# Nanobody variants against a Streptomyces helix-turn-helix regulator

The target was a helix-turn-helix transcriptional regulator from Streptomyces.

Target sequence: MPRVPPPDPRLLARRRRIGRRMFAARTHANLTQQWLAEAAGMDRSDYQRIEYGIVSPRLDTLLTLADALGVPLSELVREDDDRPEVPGSGS

Starting nanobody, numbered sequentially rather than by an antibody scheme: EVQLVESGGGVVQPGGSLRLSCAASGFTFSRTLMSWVRQAPGKGPEWVSYIGASGILIRYADSVKGRFTISRDNSKNTLYLQMNSLRPEDTALYYCAKPKFIPGSLDFDLSSQGTLVTVSS

Co-folded model of the target and the binder:
């Protein structure tokens, strides 16, 4: 039985970015964590761990969550400049 | 304002088929998870199915699984329910909905007309 290795800090940072985009999409749509967990057939705590970047979800899980959120997966995973440059303003 | 208009209901014999449509306006349909709910005469509402924004996430109530197919056409802002192998217990007023609390919830406005499906011999 393979052990789960500790997350690479660079991987964790990128995973957390995806989680922050999920949070933004969810709150923009006025959805609760419970709502998304129910939609995807998972516990709220499991969803929360994905949203916080603690857990690396399977691709099918990400596709399912994106579909429930109403955003394409590309919006969640993009690698363009997504640092906040001007708070509360769109670029 | 959100508007949902159901159509395609009718009278059909057991074993028959119907296709329901739901025309949506007043919100970004293509980014919204949608559901079908039904209410049989003298009974409370029952959740039937929901579908995610692009059709990847699909869920059915056990009572309709294998007989009903939910689908959507985002270019036409339209939700569909293909109902096959219809039974008398499928007789109900059918509504489409934008769920509020959870995708299988019944928290939506039932003030729309719905579309009536009657399955009788």
């Amino acid at each position: 039985m393979p052990r789960v290795p500790p997350p690479d800090p660079r991987l964790l940072a990128r995973r957390r970015r995806i989680g922050r985009r999920m949070f933004a999409a969810r709150t923009h749509a006025n959805l609760t964590q419970q709502w998304l967990a129910e939609a995807a057939g998972m516990d709220r705590s499991d969803y929360q761990r994905i949203e916080y970047g603690i857990v690396s979800p399977r691709l099918d899980t990400l596709l399912t969550l994106a579909d429930a959120l109403g955003v394409p997966l590309s919006e969640l995973v993009r690698e363009d400049d997504d640092r906040p440059e001007v708070p509360g303003s769109g670029s | 304002e959100v508007q949902l208009v159901e159509s395609g209901g009718g009278v059909v014999q057991p074993g028959g088929s119907l296709r329901l449509s739901c025309a949506a306006s007043g919100f970004t349909f293509s980014r919204t998870l949608m559901s079908w709910v039904r209410q049989a005469p003298g009974k409370g509402p029952e959740w039937v199915s929901y579908i995610g924004a692009s059709g990847i996430l699909i869920r059915y109530a056990d009572s309709v699984k294998g007989r009903f197919t939910i689908s959507r056409d985002n270019s036409k802002n339209t939700l569909y329910l293909q109902m096959n192998s219809l039974r008398p217990e499928d007789t109900a007023l059918y509504y489409c909905a934008k769920p509020k609390f959870i995708p299988g919830s019944l928290d939506f406005d039932l003030s729309s007309q719905g579309t009536l499906v009657t399955v009788s011999s």

All structures and outcomes here were predicted by computation, and none was measured.

## The surfaces around target Trp35 and Asp67

The first variant changed binder proline 103 to glycine, and the predicted verdict was detrimental. In the parent, Pro103 in CDR3 rested against the target's helical Trp35 and Ala39. The variant could not be placed reliably, but glycine presumably gave up that nonpolar contact and loosened the loop.

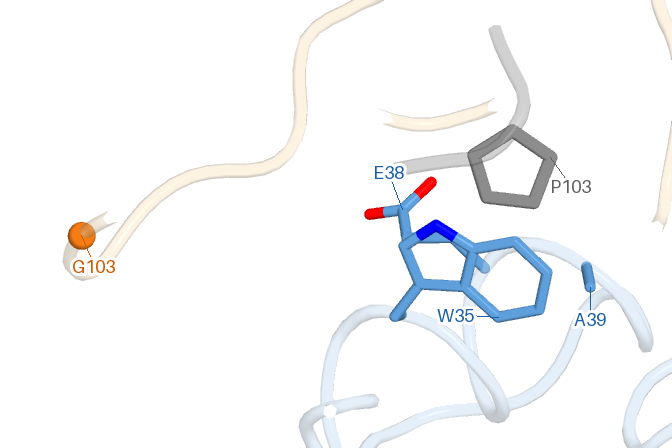
Proline 103 to glycine, laid onto the parent's pose, with the old side chain gray, the new residue orange and target Trp35, Glu38 and Ala39 blue. Dashes in these pictures mark polar contacts in a single prediction; the description keeps to bonds found in a majority of the models.

What changing leucine 57 to serine did, basically, was reduce predicted binding. This CDR2 leucine lay across two target helices, touching Ala39 on one and Thr64, Asp67 and Ala68 on the other, while its backbone hydrogen-bonded to Asp67. The variant's pose was uncertain, though a small polar serine would probably cover that patch poorly.

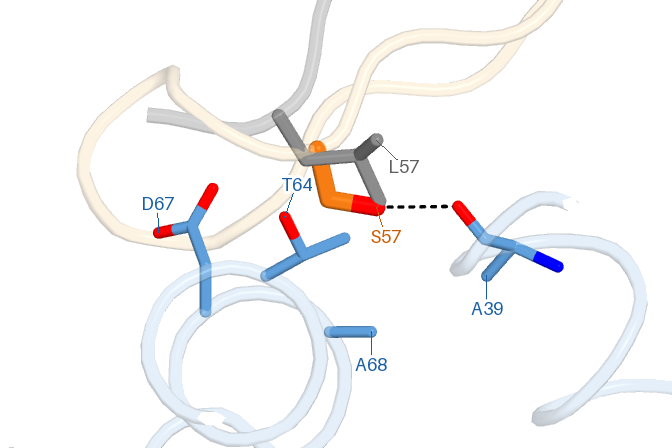
Leucine 57 to serine, beside target Ala39, Thr64, Asp67 and Ala68.

With glycine 52 to glutamate and proline 103 to asparagine, modelled binding suffered badly, and no dependable pose emerged. Gly52 had only grazed target Asp67, but a glutamate there might have brought two negative charges together. Asparagine also removed the proline ring from against target Trp35 and Ala39, so either substitution could have contributed.

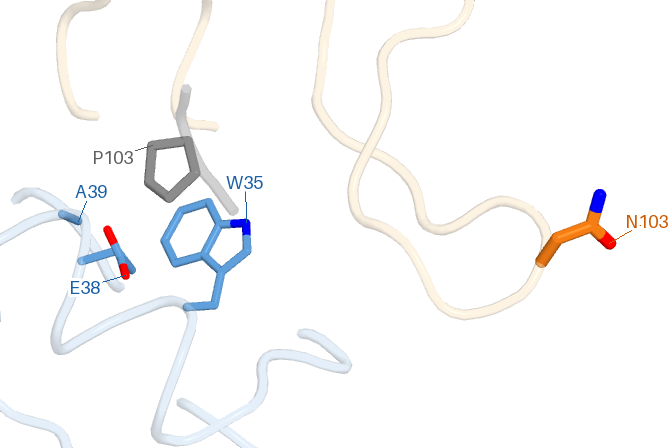
Proline 103 to asparagine, overlaid on the parent's pose near target Trp35, Glu38 and Ala39.

The variant pairing arginine 31 to lysine with glycine 55 to alanine looked, by prediction, like neither a better nor a worse binder than the parent. Arg31 in CDR1 had leaned on target Gly70 and formed a salt bridge with Glu75, whereas lysine merely brushed Leu69 and Gly70. Binder positions 54 and 55 each lost a hydrogen bond to target Asp67, and Ala53 lost its packing against Gly70. These contacts were apparently dispensable, and the parent was kept.

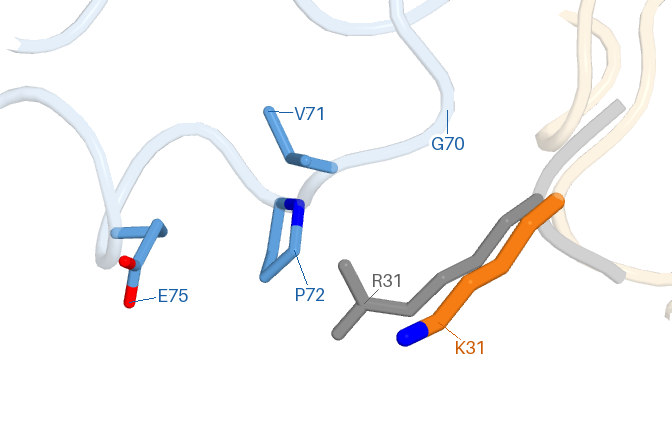
Arginine 31 to lysine, with target Gly70, Val71, Pro72 and Glu75.

Isoleucine 56 to leucine was classified as reducing predicted affinity. Ile56 had sat against target Leu63 and Asp67, its backbone hydrogen-bonded to the aspartate. Leucine differs only in where it branches, and without a trustworthy pose the contacts could not explain the loss.

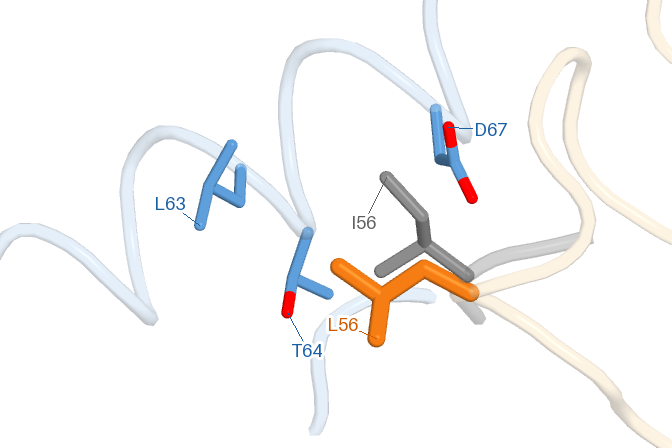
Isoleucine 56 to leucine, next to target Leu63, Thr64 and Asp67.

Arginine 31 to tryptophan, together with isoleucine 56 to leucine, was computed to be detrimental and left the binding mode unresolved. Tryptophan could not reproduce the salt bridge to target Glu75. However, the leucine had already hurt on its own, so the pair said little about the tryptophan.

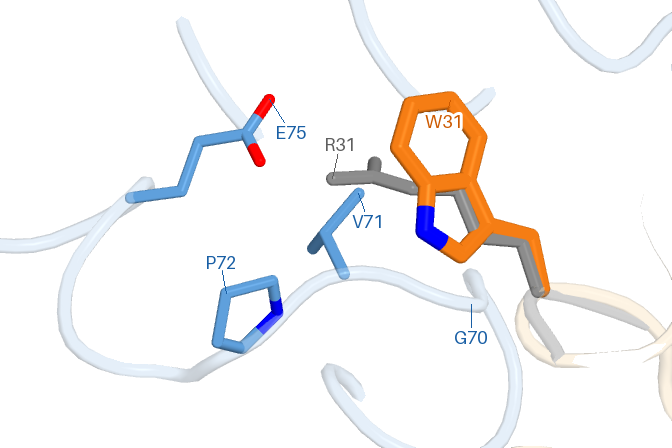
Arginine 31 to tryptophan, superposed on the parent's pose by target Gly70, Pro72 and Glu75.

The net effect of lysine 100 to isoleucine plus isoleucine 102 to glycine was to reduce expected binding. Ile102 had packed against target Trp35, which Lys100 scarcely reached. Lost packing or an altered CDR3 shape might have been responsible, but the variant had no clear pose and the substitutions could not be separated.

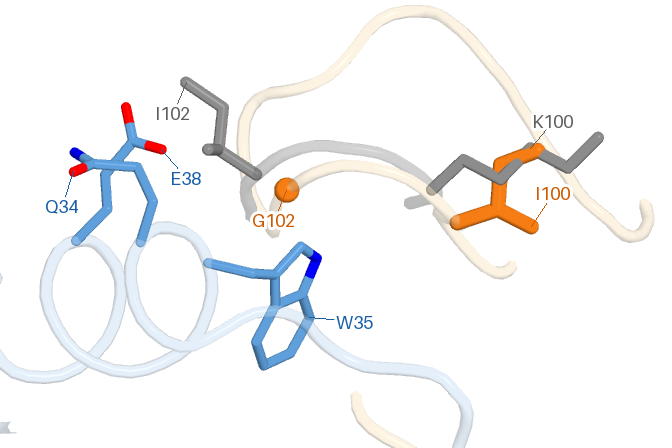
Isoleucine 102 to glycine and lysine 100 to isoleucine, near target Gln34, Trp35 and Glu38.

## The helical face at target Ala39 and Ala68

As for leucine 57 to asparagine with phenylalanine 101 to isoleucine, predicted binding suffered heavily, and the binder could not be positioned with confidence. Phe101 had made only glancing contact with target Trp35, while Leu57 had covered Ala39, Thr64, Asp67 and Ala68. A polar amide on that largely nonpolar patch seemed the likelier cause, in keeping with the serine result, although it was not tested alone.

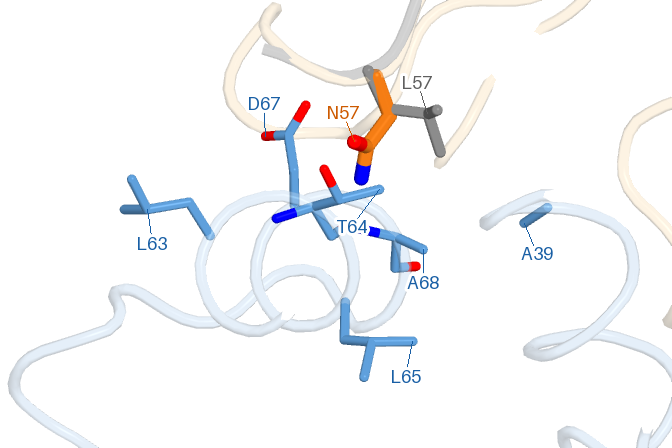
Leucine 57 to asparagine, laid onto the parent's pose against target Ala39, Thr64, Asp67 and Ala68.

The variant with leucine 33 to asparagine and serine 54 to valine looked like a worse binder than the parent in the prediction. Leu33 had bridged target Trp35 and Ala68, and Ser54 had hydrogen-bonded to Asp67 through both backbone and side chain. No firm pose resulted, but either change was a plausible mismatch: asparagine made a hydrophobic contact polar, and valine had no hydroxyl to offer the aspartate.

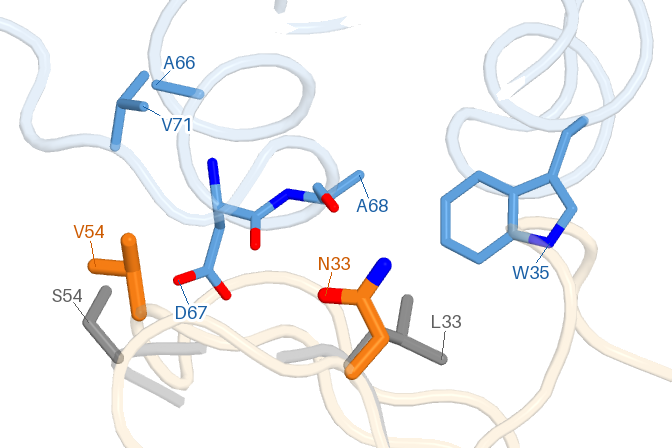
Leucine 33 to asparagine and serine 54 to valine, overlaid on the parent's pose with target Trp35, Asp67 and Ala68.

Isoleucine 56 to leucine combined with leucine 57 to phenylalanine was predicted to be affinity-reducing. In the parent, these neighbours together covered target Leu63, Thr64, Asp67, Ala68 and Ala39. The variant had no reliable pose. A rigid aromatic ring may have fitted poorly between the helices, but the substitution at 56 was already unfavourable in this parent.

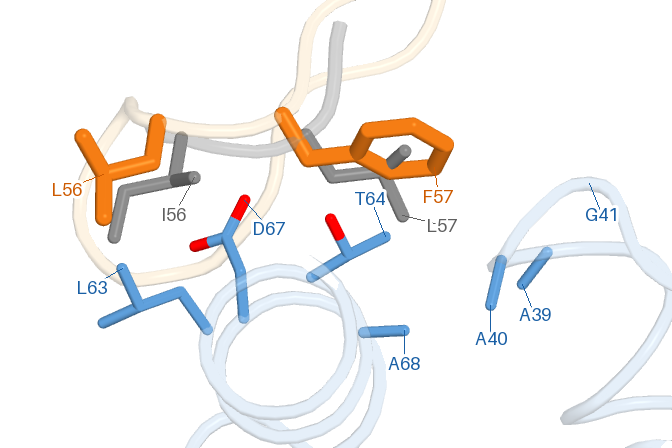
Leucine 57 to phenylalanine and isoleucine 56 to leucine, among target Ala39, Leu63, Thr64, Asp67 and Ala68.

For tyrosine 50 to threonine with arginine 59 to leucine, the computed verdict was detrimental. Tyr50 had hydrogen-bonded to the backbone of target Ala39, and Arg59 had just skimmed Ala39 and Ala40. Threonine was probably too short to make the same bond, though an uncertain pose and the second substitution left this unproven.

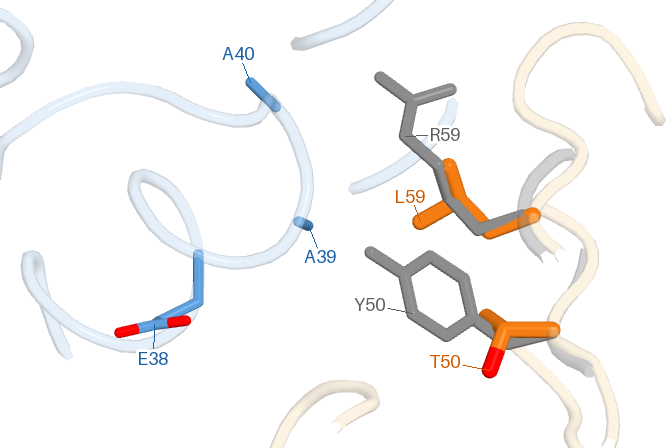
Arginine 59 to leucine and tyrosine 50 to threonine, laid onto the parent's pose beside target Glu38, Ala39 and Ala40.

What leucine 33 to phenylalanine did was lower modelled binding. The leucine had fitted against target Trp35 and Ala68, and its replacement could not be placed with any certainty. Since phenylalanine is also hydrophobic, the result suggested that size and shape mattered at this position, and that nonpolar character alone was not enough.

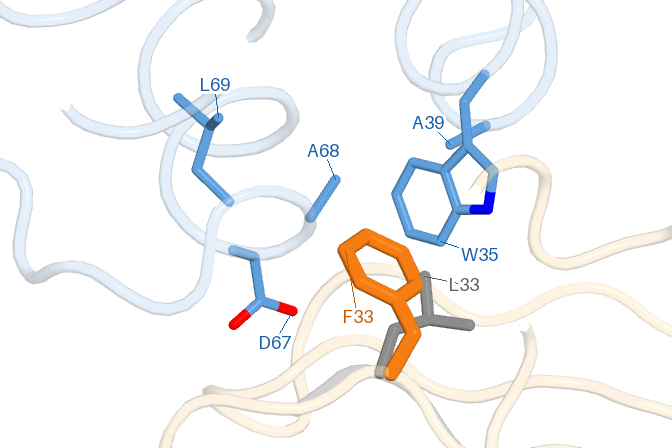
Leucine 33 to phenylalanine, superposed on the parent's pose near target Trp35, Ala39, Asp67 and Ala68.

## CDR1 near target Gly70 and CDR3 near target Trp35

With arginine 31 to histidine and isoleucine 102 to glycine, predicted binding improved, and this variant became the parent. His31 gave up the salt bridge to target Glu75 and only grazed Leu69 and Gly70. Gly102 kept just a light touch on target Trp35 and Glu38 in place of the isoleucine's packing. Elsewhere, binder Pro103 gained contact with target Glu38, while Tyr50 lost its hydrogen bond to Ala39.

These changes, mostly losses, did not readily explain the gain. Glycine may have let CDR3 settle differently, but the pair could not show which substitution helped. It did show that glycine at 102, earlier part of an unfavourable pair, was acceptable in different company.

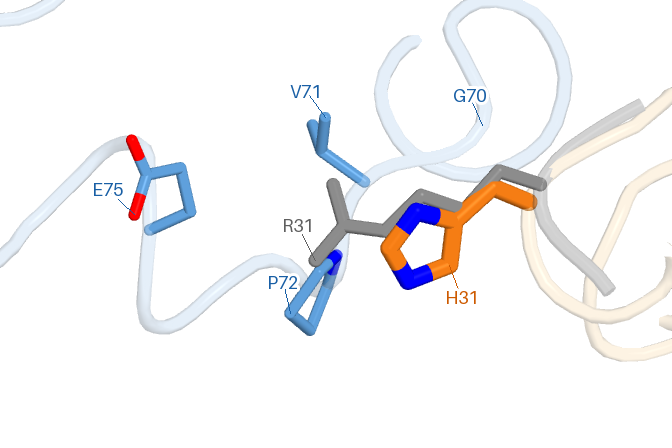
Arginine 31 to histidine, beside target Gly70, Val71, Pro72 and Glu75.

The variant with phenylalanine 101 to proline and leucine 106 to phenylalanine looked, in the model, like a better binder than the new parent, and both substitutions were carried forward. Leu106 had made no consistent contact, whereas Phe106 lay against target Trp35, Glu38 and Ala39. Position 101 went from brushing target Trp35 to brushing the loop residue Asn30.

The pose shifted as well. Binder Pro103 left the same three residues that Phe106 now covered, Leu33 gained packing against target Ala68, and Tyr50 both recovered its hydrogen bond to Ala39 and rested against it. A phenyl ring plausibly covered the tryptophan and its helix better than Pro103 had, while Pro101 may have stiffened the loop in that arrangement. Neither substitution was tested alone.

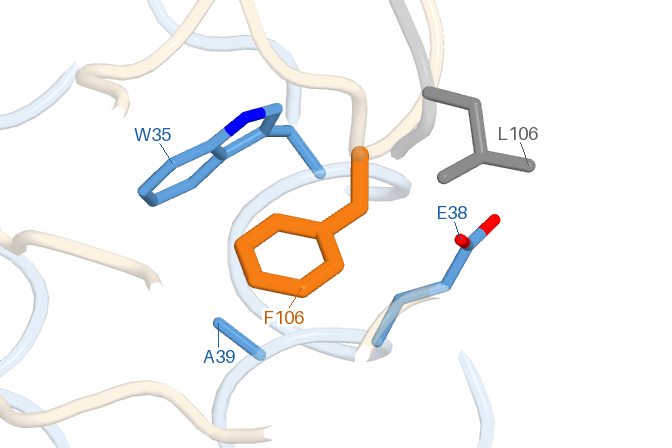
Leucine 106 to phenylalanine, with the old binder laid onto the new pose, against target Trp35, Glu38 and Ala39.

Changing histidine 31 back to arginine was classed as affinity-reducing in the prediction, so histidine stayed. Where His31 had only skimmed target Leu69 and Gly70, arginine restored the packing against Gly70 and the salt bridge with Glu75. This isolated a preference for histidine in this parent, and the contacts did not account for it. Perhaps the salt bridge failed to repay the cost of ordering and desolvating a long charged side chain.

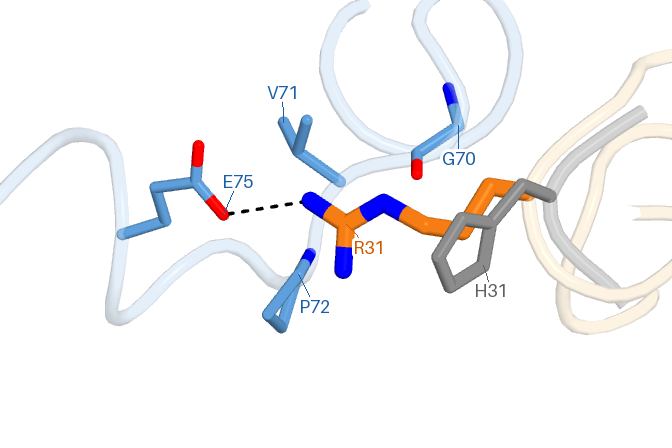
Histidine 31 to arginine, near target Gly70, Val71, Pro72 and Glu75.

## CDR2 along target Leu63 to Ala68

Isoleucine 56 to leucine was then tried in the current parent, where the predicted verdict was beneficial, and it was kept. Like the isoleucine, Leu56 sat against target Leu63 and Asp67 and hydrogen-bonded to the aspartate through its backbone. The only other difference was that binder Gly55 lost its backbone bond to Asp67, so the contacts offered no clear reason for the gain. The same substitution had hurt in the starting design, and the intervening substitutions or the shifted pose may have changed which branching pattern fitted best.

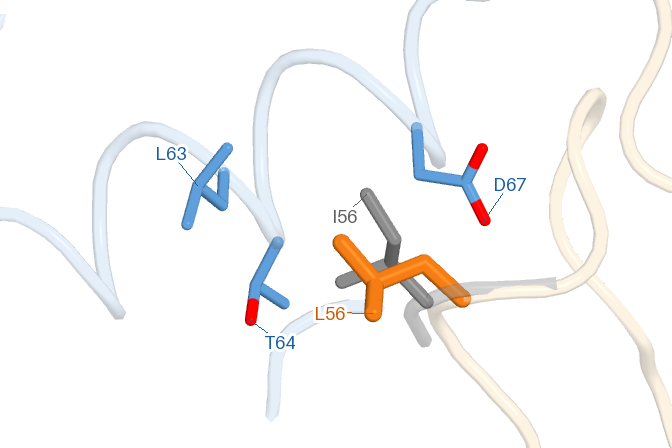
Isoleucine 56 to leucine, alongside target Leu63, Thr64 and Asp67.

What leucine 57 to phenylalanine did on its own was reduce expected binding sharply, and the parent was retained. Leu57 had nestled against target Thr64, Asp67 and Ala68, with its backbone bonded to Asp67, and the variant had no credible pose. The ring was probably too bulky for the site and may have pushed CDR2 away from the aspartate. Taken with serine and asparagine, this pointed to a need for both the size and the hydrophobicity of leucine.

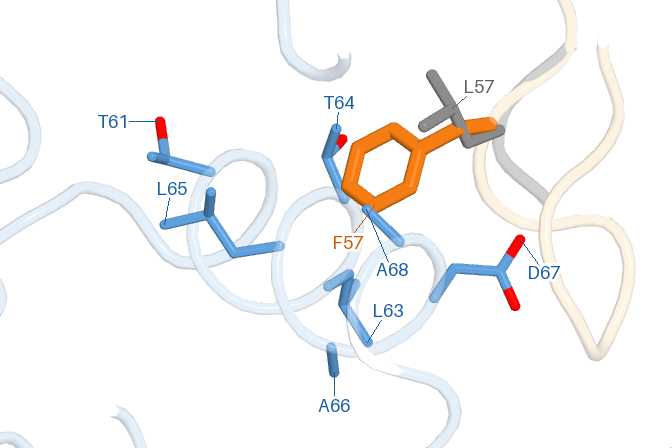
Leucine 57 to phenylalanine, overlaid on the parent's pose by target Leu63, Thr64, Asp67 and Ala68.

## The whole interface

The best design carried arginine 31 to histidine, isoleucine 56 to leucine, phenylalanine 101 to proline, isoleucine 102 to glycine and leucine 106 to phenylalanine. It was predicted to bind far better than the starting nanobody, and its interface was modelled with confidence.

Final sequence: EVQLVESGGGVVQPGGSLRLSCAASGFTFSHTLMSWVRQAPGKGPEWVSYIGASGLLIRYADSVKGRFTISRDNSKNTLYLQMNSLRPEDTALYYCAKPKPGPGSFDFDLSSQGTLVTVSS

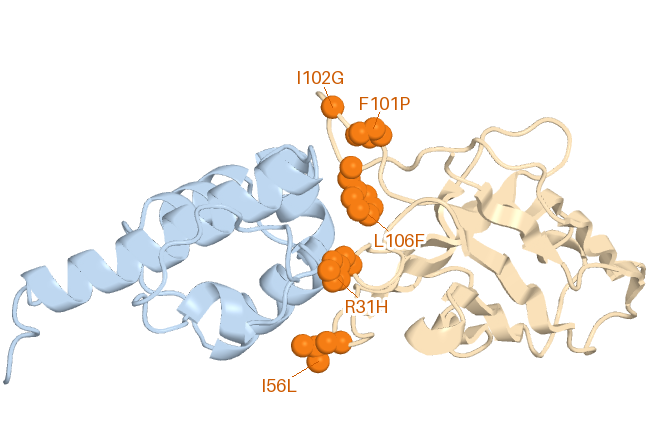
The whole final complex, with the target pale blue, the binder pale orange and the side chains that differ from the start as orange spheres.

The predictions favoured a binder that engaged two neighbouring target sites. At target Asp67, binder Ala53, Ser54, Leu56 and Leu57 supplied backbone hydrogen bonds, joined by the Ser54 hydroxyl. Leucine was preferred at 57 over every alternative tried, and position 56 suited a branched aliphatic side chain against target Leu63, with the better isomer depending on the rest of the design.

Around target Trp35, they favoured nonpolar cover from binder Leu33, Pro99, Phe106 and Phe108, with a tyrosine at 50 to reach the backbone of target Ala39. In the final CDR3, Pro101 rested against target Asn30, and the backbones of Gly102, Gly104 and Asp107 hydrogen-bonded to target Asn30, Thr32 and Trp35, respectively. At binder position 31, a lightly engaged histidine was preferred to a salt-bridging arginine.

The variants to avoid, by these predictions, were those that put a polar residue or a bulky ring at 33 or 57, or removed Pro103 while it still covered target Trp35. Glutamate at 52, valine at 54 and threonine at 50 were also suspect, although each was seen only alongside another substitution.